# A two-helix minibinder against a GNAT acetyltransferase

The starting design is a 65-residue minibinder that lays two helices against a GNAT family N-acetyltransferase from Phaeodactylibacter sp. All structures and outcomes here come from computational prediction, and real binding may differ.

Target sequence: MLEITTSRLRLIALSLEQLNLLINNMDQLQEQLGLTPFDVQLTPEFDAEYIESIQEFCLPQVEAYPEDYAWFTHWIVVHQTDNRRIGGIGLGGLPDEQGESMIGYYIDPRYAGRGLATEAAGALCNWLGRDVRLDALIATVPVGHIASERVLQKIGFEQISVDEGLGLWRKEV

Starting binder: MEELTEEEKKELRKKAKEYLKKRKKYFKKLIKEYKKKGADKKEIKYLVTLRNRYIWAHFLFFLGL

Here is the predicted structure of the unmutated complex.
């Protein structure tokens, strides 16, 4: 099981089986990982898109590229003290022809304001930076999403452009 | 200040829906154009993967709003 440990967090790259459990049987996923049950608060109108994205991107790519599955899977963020899944991180797959990939993340709002997103995303970015294929990470965040903008700044991203209210952020690795 | 107001969250959710719709429409048009040029199944599958890659990573920033 591929895992990154920080001072307060465990970042777990879900295997193909674990991804299937995430979308079909969260109770069993949490039991297999030994986690205290916890329902991460997602925006209700986006629940379907979250599940659909895992089904249409993560699952087929993890299955197709088992040796590089860390780049295609969903990483879950586990709070060590509470022993709960509190968020997730997604990547845009293997670096492209320009050596770039994408990153996005979320933390349950009940855990917001504690530096946990900075700790999680920062640790994964550092771990990914060890892969010589990666030159930079890209994040696209709407202008006005202050919490995400601050996290990106803290972990070394710079806003390089704005297009139609969407900030393009880049971290050279 | 680390927290967004409910009005700010509502506006960001609206932007998220608009961006998802725009990206899906862009790739639908691009895939149709490649099919017209005689693109094979591998090329179309690549475009679908690229569409899904872009949607996946970007979308995560909206899940906690």
């Amino acid at each position: 099981m591929l895992e990154i440990t920080t001072s307060r967090l465990r970042l777990i790259a879900l295997s193909l089986e674990q991804l299937n459990l995430l979308i079909n049987n969260m109770d069993q996923l949490q039991e297999q990982l030994g986690l205290t049950p916890f329902d991460v608060q997602l925006t209700p109108e986006f629940d379907a898109e979250y599940i659909e994205s895992i089904q249409e991107f993560c699952l087929p790519q993890v299955e197709a590229y088992p040796e590089d599955y860390a780049w295609f899977t969903h990483w879950i963020v586990v709070h060590q003290t509470d022993n709960r899944r509190i968020g997730g991180i997604g990547l845009g797959g293997l670096p492209d022809e320009q050596g770039e990939s994408m990153i996005g993340y979320y933390i349950d709002p009940r855990y917001a304001g504690r530096g946990l997103a900075t700790e999680a995303a920062g640790a994964l970015c550092n771990w990914l930076g060890r892969d010589v294929r990666l030159d930079a990470l890209i994040a696209t965040v709407p202008v006005g999403h202050i919490a995400s903008e601050r996290v990106l700044q803290k972990i070394g991203f710079e806003q390089i452009s704005v297009d139609e209210g969407l900030g393009l952020w880049r971290k050279e690795v | 200040m680390e927290e967004l107001t409910e009005e700010e969250k509502k506006e960001l959710r609206k932007k998220a829906k608009e961006y998802l719709k725009k990206r899906k429409k862009y790739f639908k048009k691009l895939i149709k154009e490649y099919k017209k040029k005689g693109a094979d199944k591998k090329e179309i599958k690549y475009l679908v993967t690229l569409r899904n890659r872009y949607i996946w990573a970007h979308f995560l920033f909206f899940l906690g709003l």

The binder's helix 2 presents W56, L60, F61 and L63 to a site formed by the target's strands and adjoining helices. Helix 1 runs alongside, meeting target E45, F46, E49 and the loop around H145. Each trial makes one or more swaps in the binder and is compared with the reference, the best design so far.

## The inner faces of the two helices

Trial 1 makes the swap R53Y, and predicted binding is weaker. The binder's arginine lies against target F57 and hydrogen-bonds to the backbone of target G92, L94 and E100. Tyrosine keeps only the bond and contact with G92. A flexible side chain with several hydrogen-bond donors probably suits this stretch of backbone better than a ring with one hydroxyl.

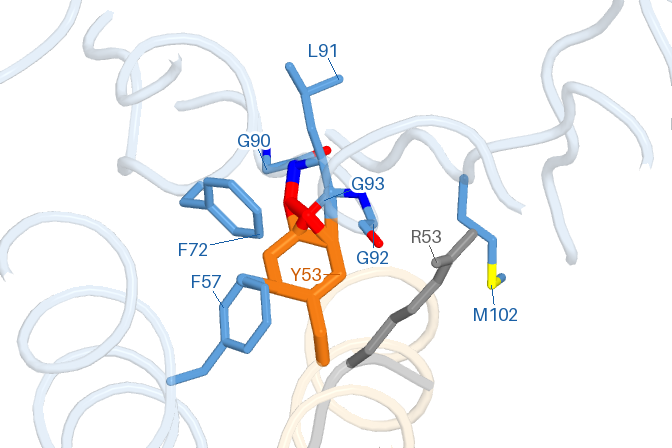
R53Y beside target F57, G92 and G93, with the old side chain in gray, the new one in orange and target residues in blue. Throughout, dashed lines are the polar contacts of just the one model drawn; the text goes by what most predictions agree on, which may be fewer bonds.

Trial 2, F59Q, is predicted to strengthen binding and becomes the reference. The phenylalanine touches target F46, E49 and Y50, whereas glutamine mainly meets E49. Binder M1, Y19 and I55 gain contacts, while R13 and K17 lose salt bridges to target E45. Relief of crowding by the ring is possible, but these mixed changes do not clearly explain the gain.

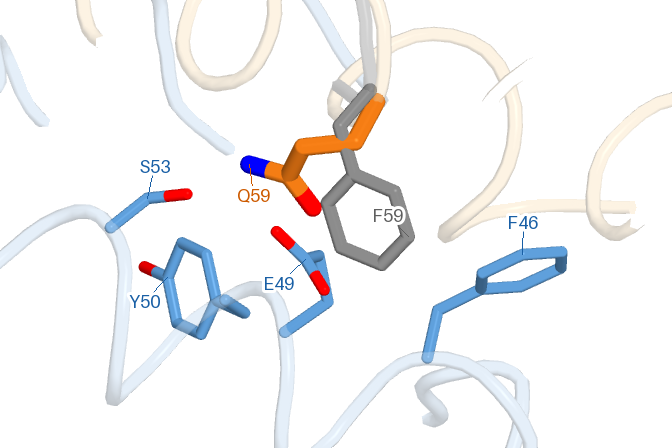
F59Q with target F46, E49, Y50 and S53.

With L20M in trial 3, predicted binding is much weaker. The leucine in helix 1 rests against target F46, while methionine finds no lasting partner, and binder Y19 loses its hold on target E164 and G165. New contacts elsewhere, including a hydrogen bond from binder Q59 to target S53, do not compensate. Branched leucine may seat the helix better than the more flexible methionine.

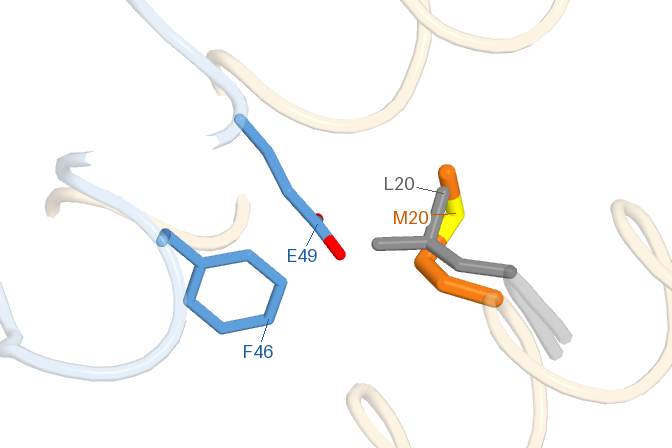
L20M near target F46 and E49.

## The tip of helix 2 and the tail

Trial 4 combines E2F, L12A, R53T and L63V, and predicted binding is far weaker. The binder can no longer be placed with confidence. In the reference, E2 only grazes the target, but L12 meets target G144 and H145, R53 bonds to target G92, and L63 nestles among target L42, F46, Y50 and Y106. Shortening those three side chains plausibly removes too much support, though no single swap can be blamed.

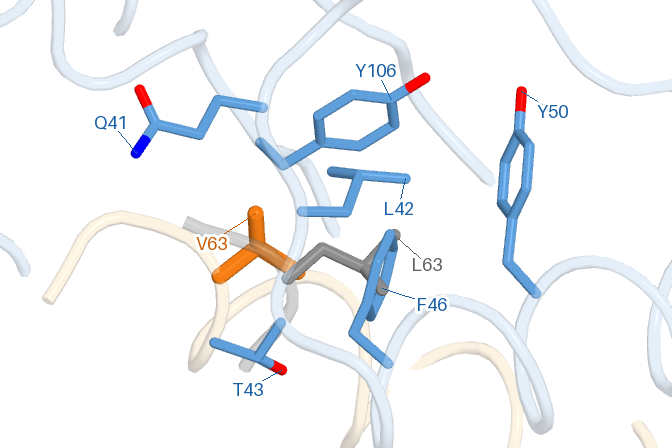
L63V among target L42, T43, F46, Y50 and Y106.

F61V, in trial 5, is predicted to weaken binding. The binder's phenylalanine fills a pocket lined by target I103, G104, Y105, A139, V141 and S148, and its backbone hydrogen-bonds to target H145. Valine reaches only V141, and that bond disappears. Both residues are hydrophobic, so the pocket seems to need the size and reach of the ring.

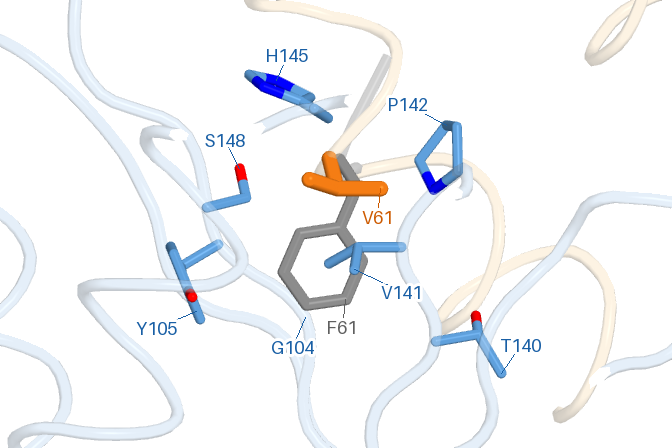
F61V with target G104, Y105, V141, H145 and S148.

In trial 6 the swap is F62W, and predicted binding is weaker. Like phenylalanine, tryptophan touches target F46 and P142 and keeps a backbone hydrogen bond to target T43. Farther away, binder M1 and Y19 lose contacts with target I146 and G165. The larger ring gains no partner and may nudge the binder aside, although the local contacts do not explain the loss.

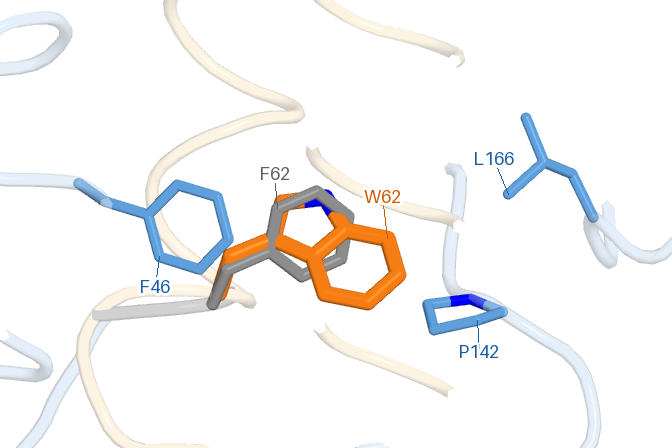
F62W with target F46, P142 and L166.

Trial 7 introduces L65H, which is predicted to weaken binding greatly. The binder's terminal leucine lies against target H145 and hydrogen-bonds through its backbone to target T43. With histidine, the position of the whole binder becomes uncertain. Histidine has the same backbone groups to offer, so leucine's nonpolar side chain is probably what helps settle the tail.

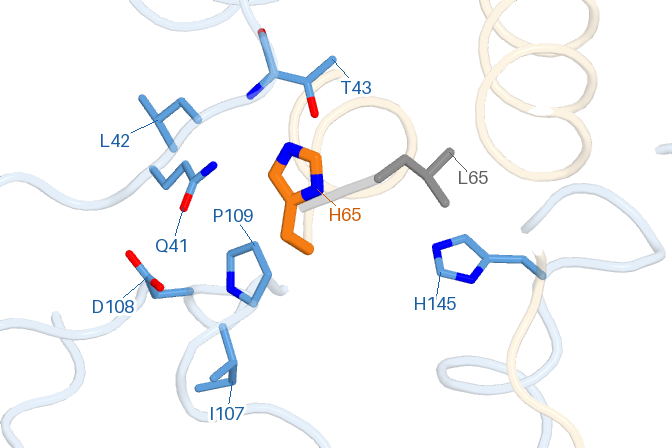
L65H laid onto the reference pose, near target L42, T43, P109 and H145.

Predicted binding is weaker with L63A in trial 8. Alanine preserves the backbone hydrogen bonds to target T43 and still touches target Y106, but it gives up leucine's contacts with target L42, F46 and Y50. The side chain therefore appears to contribute in its own right by filling this hydrophobic corner, which valine in trial 4 may also have left short.

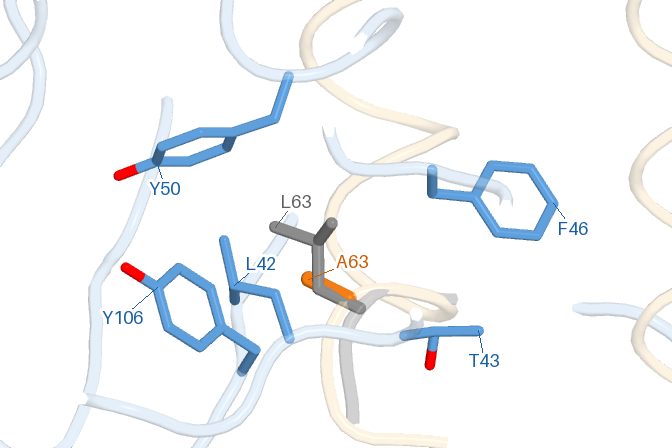
L63A with target L42, T43, F46, Y50 and Y106.

## The edges of the site

Trial 9 makes the swap H58T, and predicted binding is stronger, so this design becomes the reference. Histidine hydrogen-bonds to the backbone of target T140 and touches target L166, while threonine simply rests against T140. Elsewhere, binder E2 meets target R150, R13 regains its salt bridge to target E45, and K15 bonds to the backbone of target V143, though Y19 loses contacts. The smaller residue may let the binder settle in a way that outweighs the lost hydrogen bond.

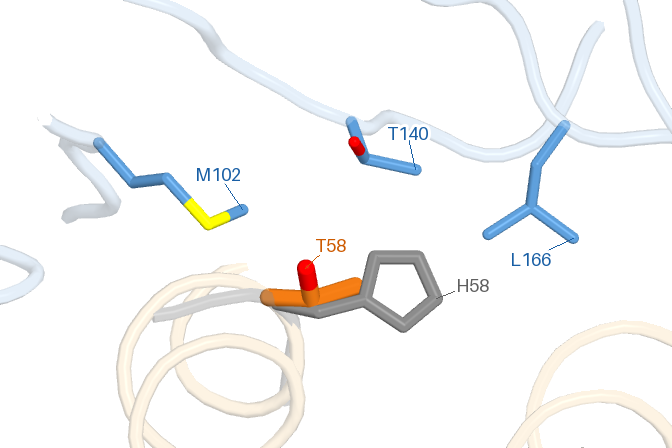
H58T with target M102, T140 and L166.

T49H, in trial 10, leaves predicted binding about the same, and the reference stands. The threonine only brushes target F57 and Q61. Histidine makes fuller contact with F57, but binder E2 and L12 slip from target R150 and P142. An added contact at this rim seems to bring little net benefit.

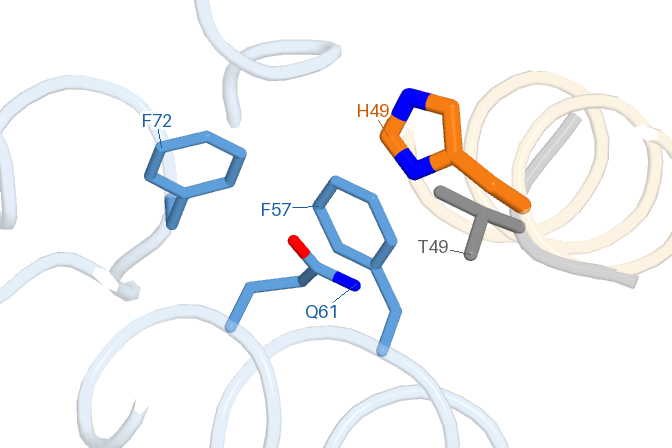
T49H near target F57, Q61 and F72.

In trial 11, L12W is predicted to weaken binding. Leucine sits against target P142, G144 and H145, and tryptophan adds V143 to these. However, binder K15 loses its hydrogen bond to that same V143, and E2 and R13 part from target R150 and F46. The bulky ring may gain its own contact by displacing its neighbours.

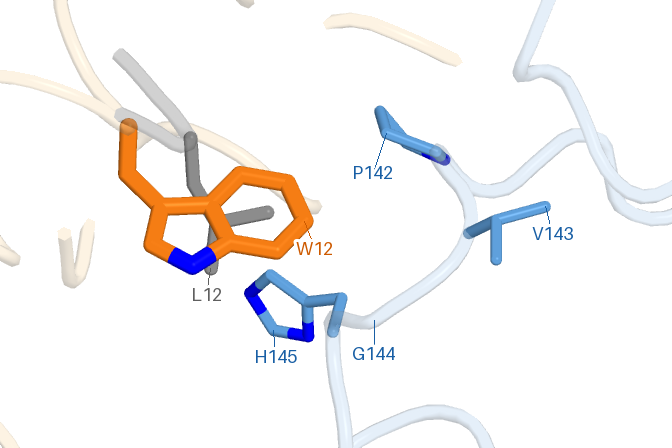
L12W against the target loop from P142 to H145.

## Helix 2 and the ends of the chain

Trial 12 brings together E2S, Y54L, A57E and T58E, and predicted binding is much weaker. No reliable placement emerges for the binder. In the reference, E2 touches target R150, Y54 and A57 lie on target M102, and T58 meets target T140. Putting two negative charges against this largely uncharged strand surface is a plausible cause, but the swaps are not tested separately.

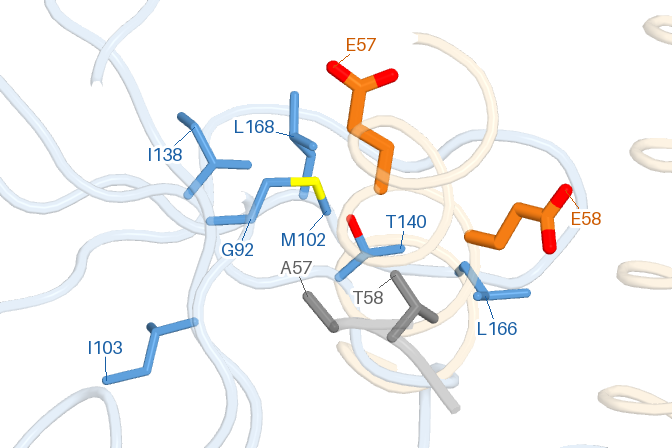
A57E and T58E laid onto the reference pose, near target M102, I103, T140 and L166.

The set T49I, T58Q, Q59F and G64S, in trial 13, is predicted to weaken binding sharply. Binder I49 and S64 only skim the target, Q58 adds a hydrogen bond to target T140, and F59 reaches target F46 as well as E49 and Y50. Meanwhile binder I55 and L63 lose target E49 and F46. These contacts hardly explain so large a drop. Restoring bulk at 58 and 59 runs against trials 2 and 9, but neither swap is isolated here.

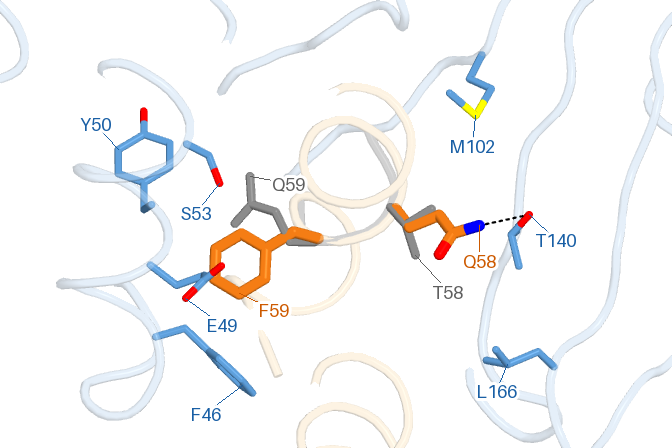
Q59F and T58Q with target F46, E49, Y50, T140 and L166.

With E2H, A16P, K24T and L65R in trial 14, predicted binding is far weaker. The binder's position is again unresolved. In the reference, E2 meets target R150, A16 touches target F46, K24 forms salt bridges with target E49 and E52, and L65 lies on target H145. Proline may disrupt helix 1, threonine cannot form salt bridges, and arginine puts a charge in place of the tail's leucine. Any of these could contribute.

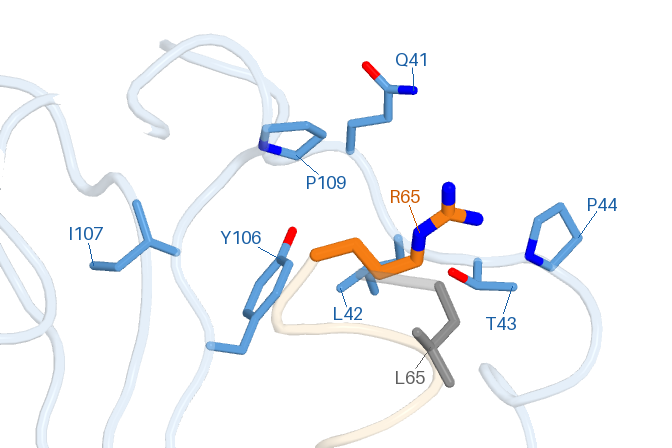
L65R laid onto the reference pose, near target T43, Y106, I107 and P109.

Trial 15 tests E3L, and predicted binding is essentially unchanged, so the reference stays. Neither glutamate nor leucine holds a persistent contact with the target. A hydrophobic side chain presumably adds little where it has no surface to cover.

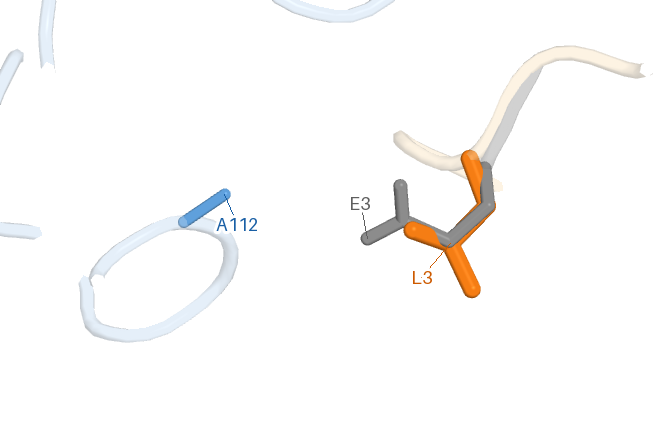
E3L with target A112.

Trial 16 combines E2D, A57P, Q59L and G64T, and predicted binding is stronger, making this the reference. Binder D2 forms a salt bridge with target R150, which E2 only touched. P57 extends alanine's contact with target M102 to L91 and I103. L59 adds target F46 to glutamine's partners, E49 and Y50, and T64 reaches target Y106 and P109, where glycine only grazed T43. Binder L12, I55 and F61 give up some contact. Modest additions of nonpolar surface and the charge pair may all help, but the credit belongs to the set.

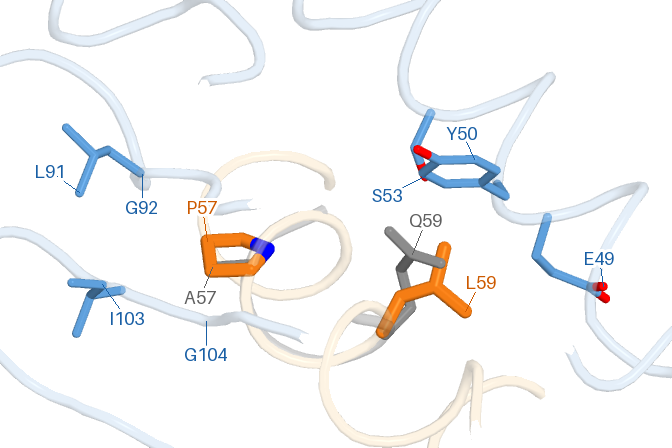
A57P and Q59L with target E49, Y50, L91, G92 and I103.

## The whole interface

The design from trial 16 is the best overall. It differs from the start by E2D, A57P, H58T, F59L and G64T. Its predicted binding is much stronger than the starting design's, and its interface is modelled with confidence.

Final binder: MDELTEEEKKELRKKAKEYLKKRKKYFKKLIKEYKKKGADKKEIKYLVTLRNRYIWPTLLFFLTL

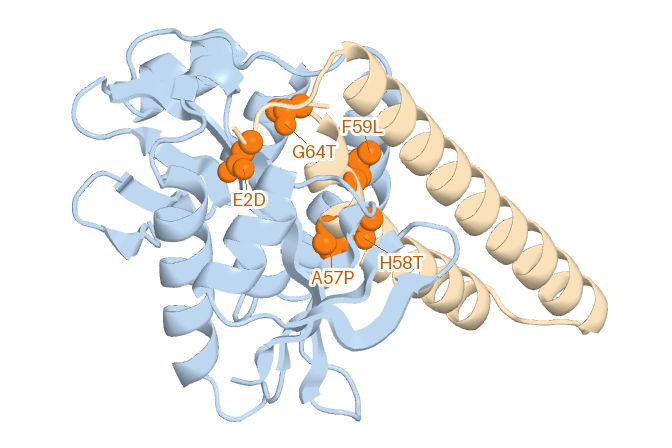
The final complex, with the target in pale blue, the binder in pale orange and side chains that differ from the start as orange spheres.

## What this target wants

The predictions favor a hydrophobic core at the end of the binder's helix 2. They prefer phenylalanine at 61 for the pocket by target Y105 and V141, phenylalanine over tryptophan at 62, and leucine at 63 and 65, where the backbone bonds to target T43. Binder W56 and L60 also sit extensively against the target, though no trial tests them.

Around this core, the models favor arginine at 53 for the target backbone near G92, leucine at 12 and 20, and a small threonine at 58. At 59, glutamine does better than phenylalanine, and leucine appears in the best design. That leucine, D2, P57 and T64 are supported only as a group. In the final model, binder R13, K17, K22, K24 and R51 pair with the target's acidic rim of E45, E49, E52, E56 and E164.

The predictions argue against shrinking binder 61 or 63, putting tryptophan at 12 or 62, and making 65 polar. Less directly, they caution against charges at 57 and 58 and proline within helix 1. The single swaps at 3 and 49 make little difference. Throughout, an extra local contact is a poor guide unless the rest of the binder stays well seated.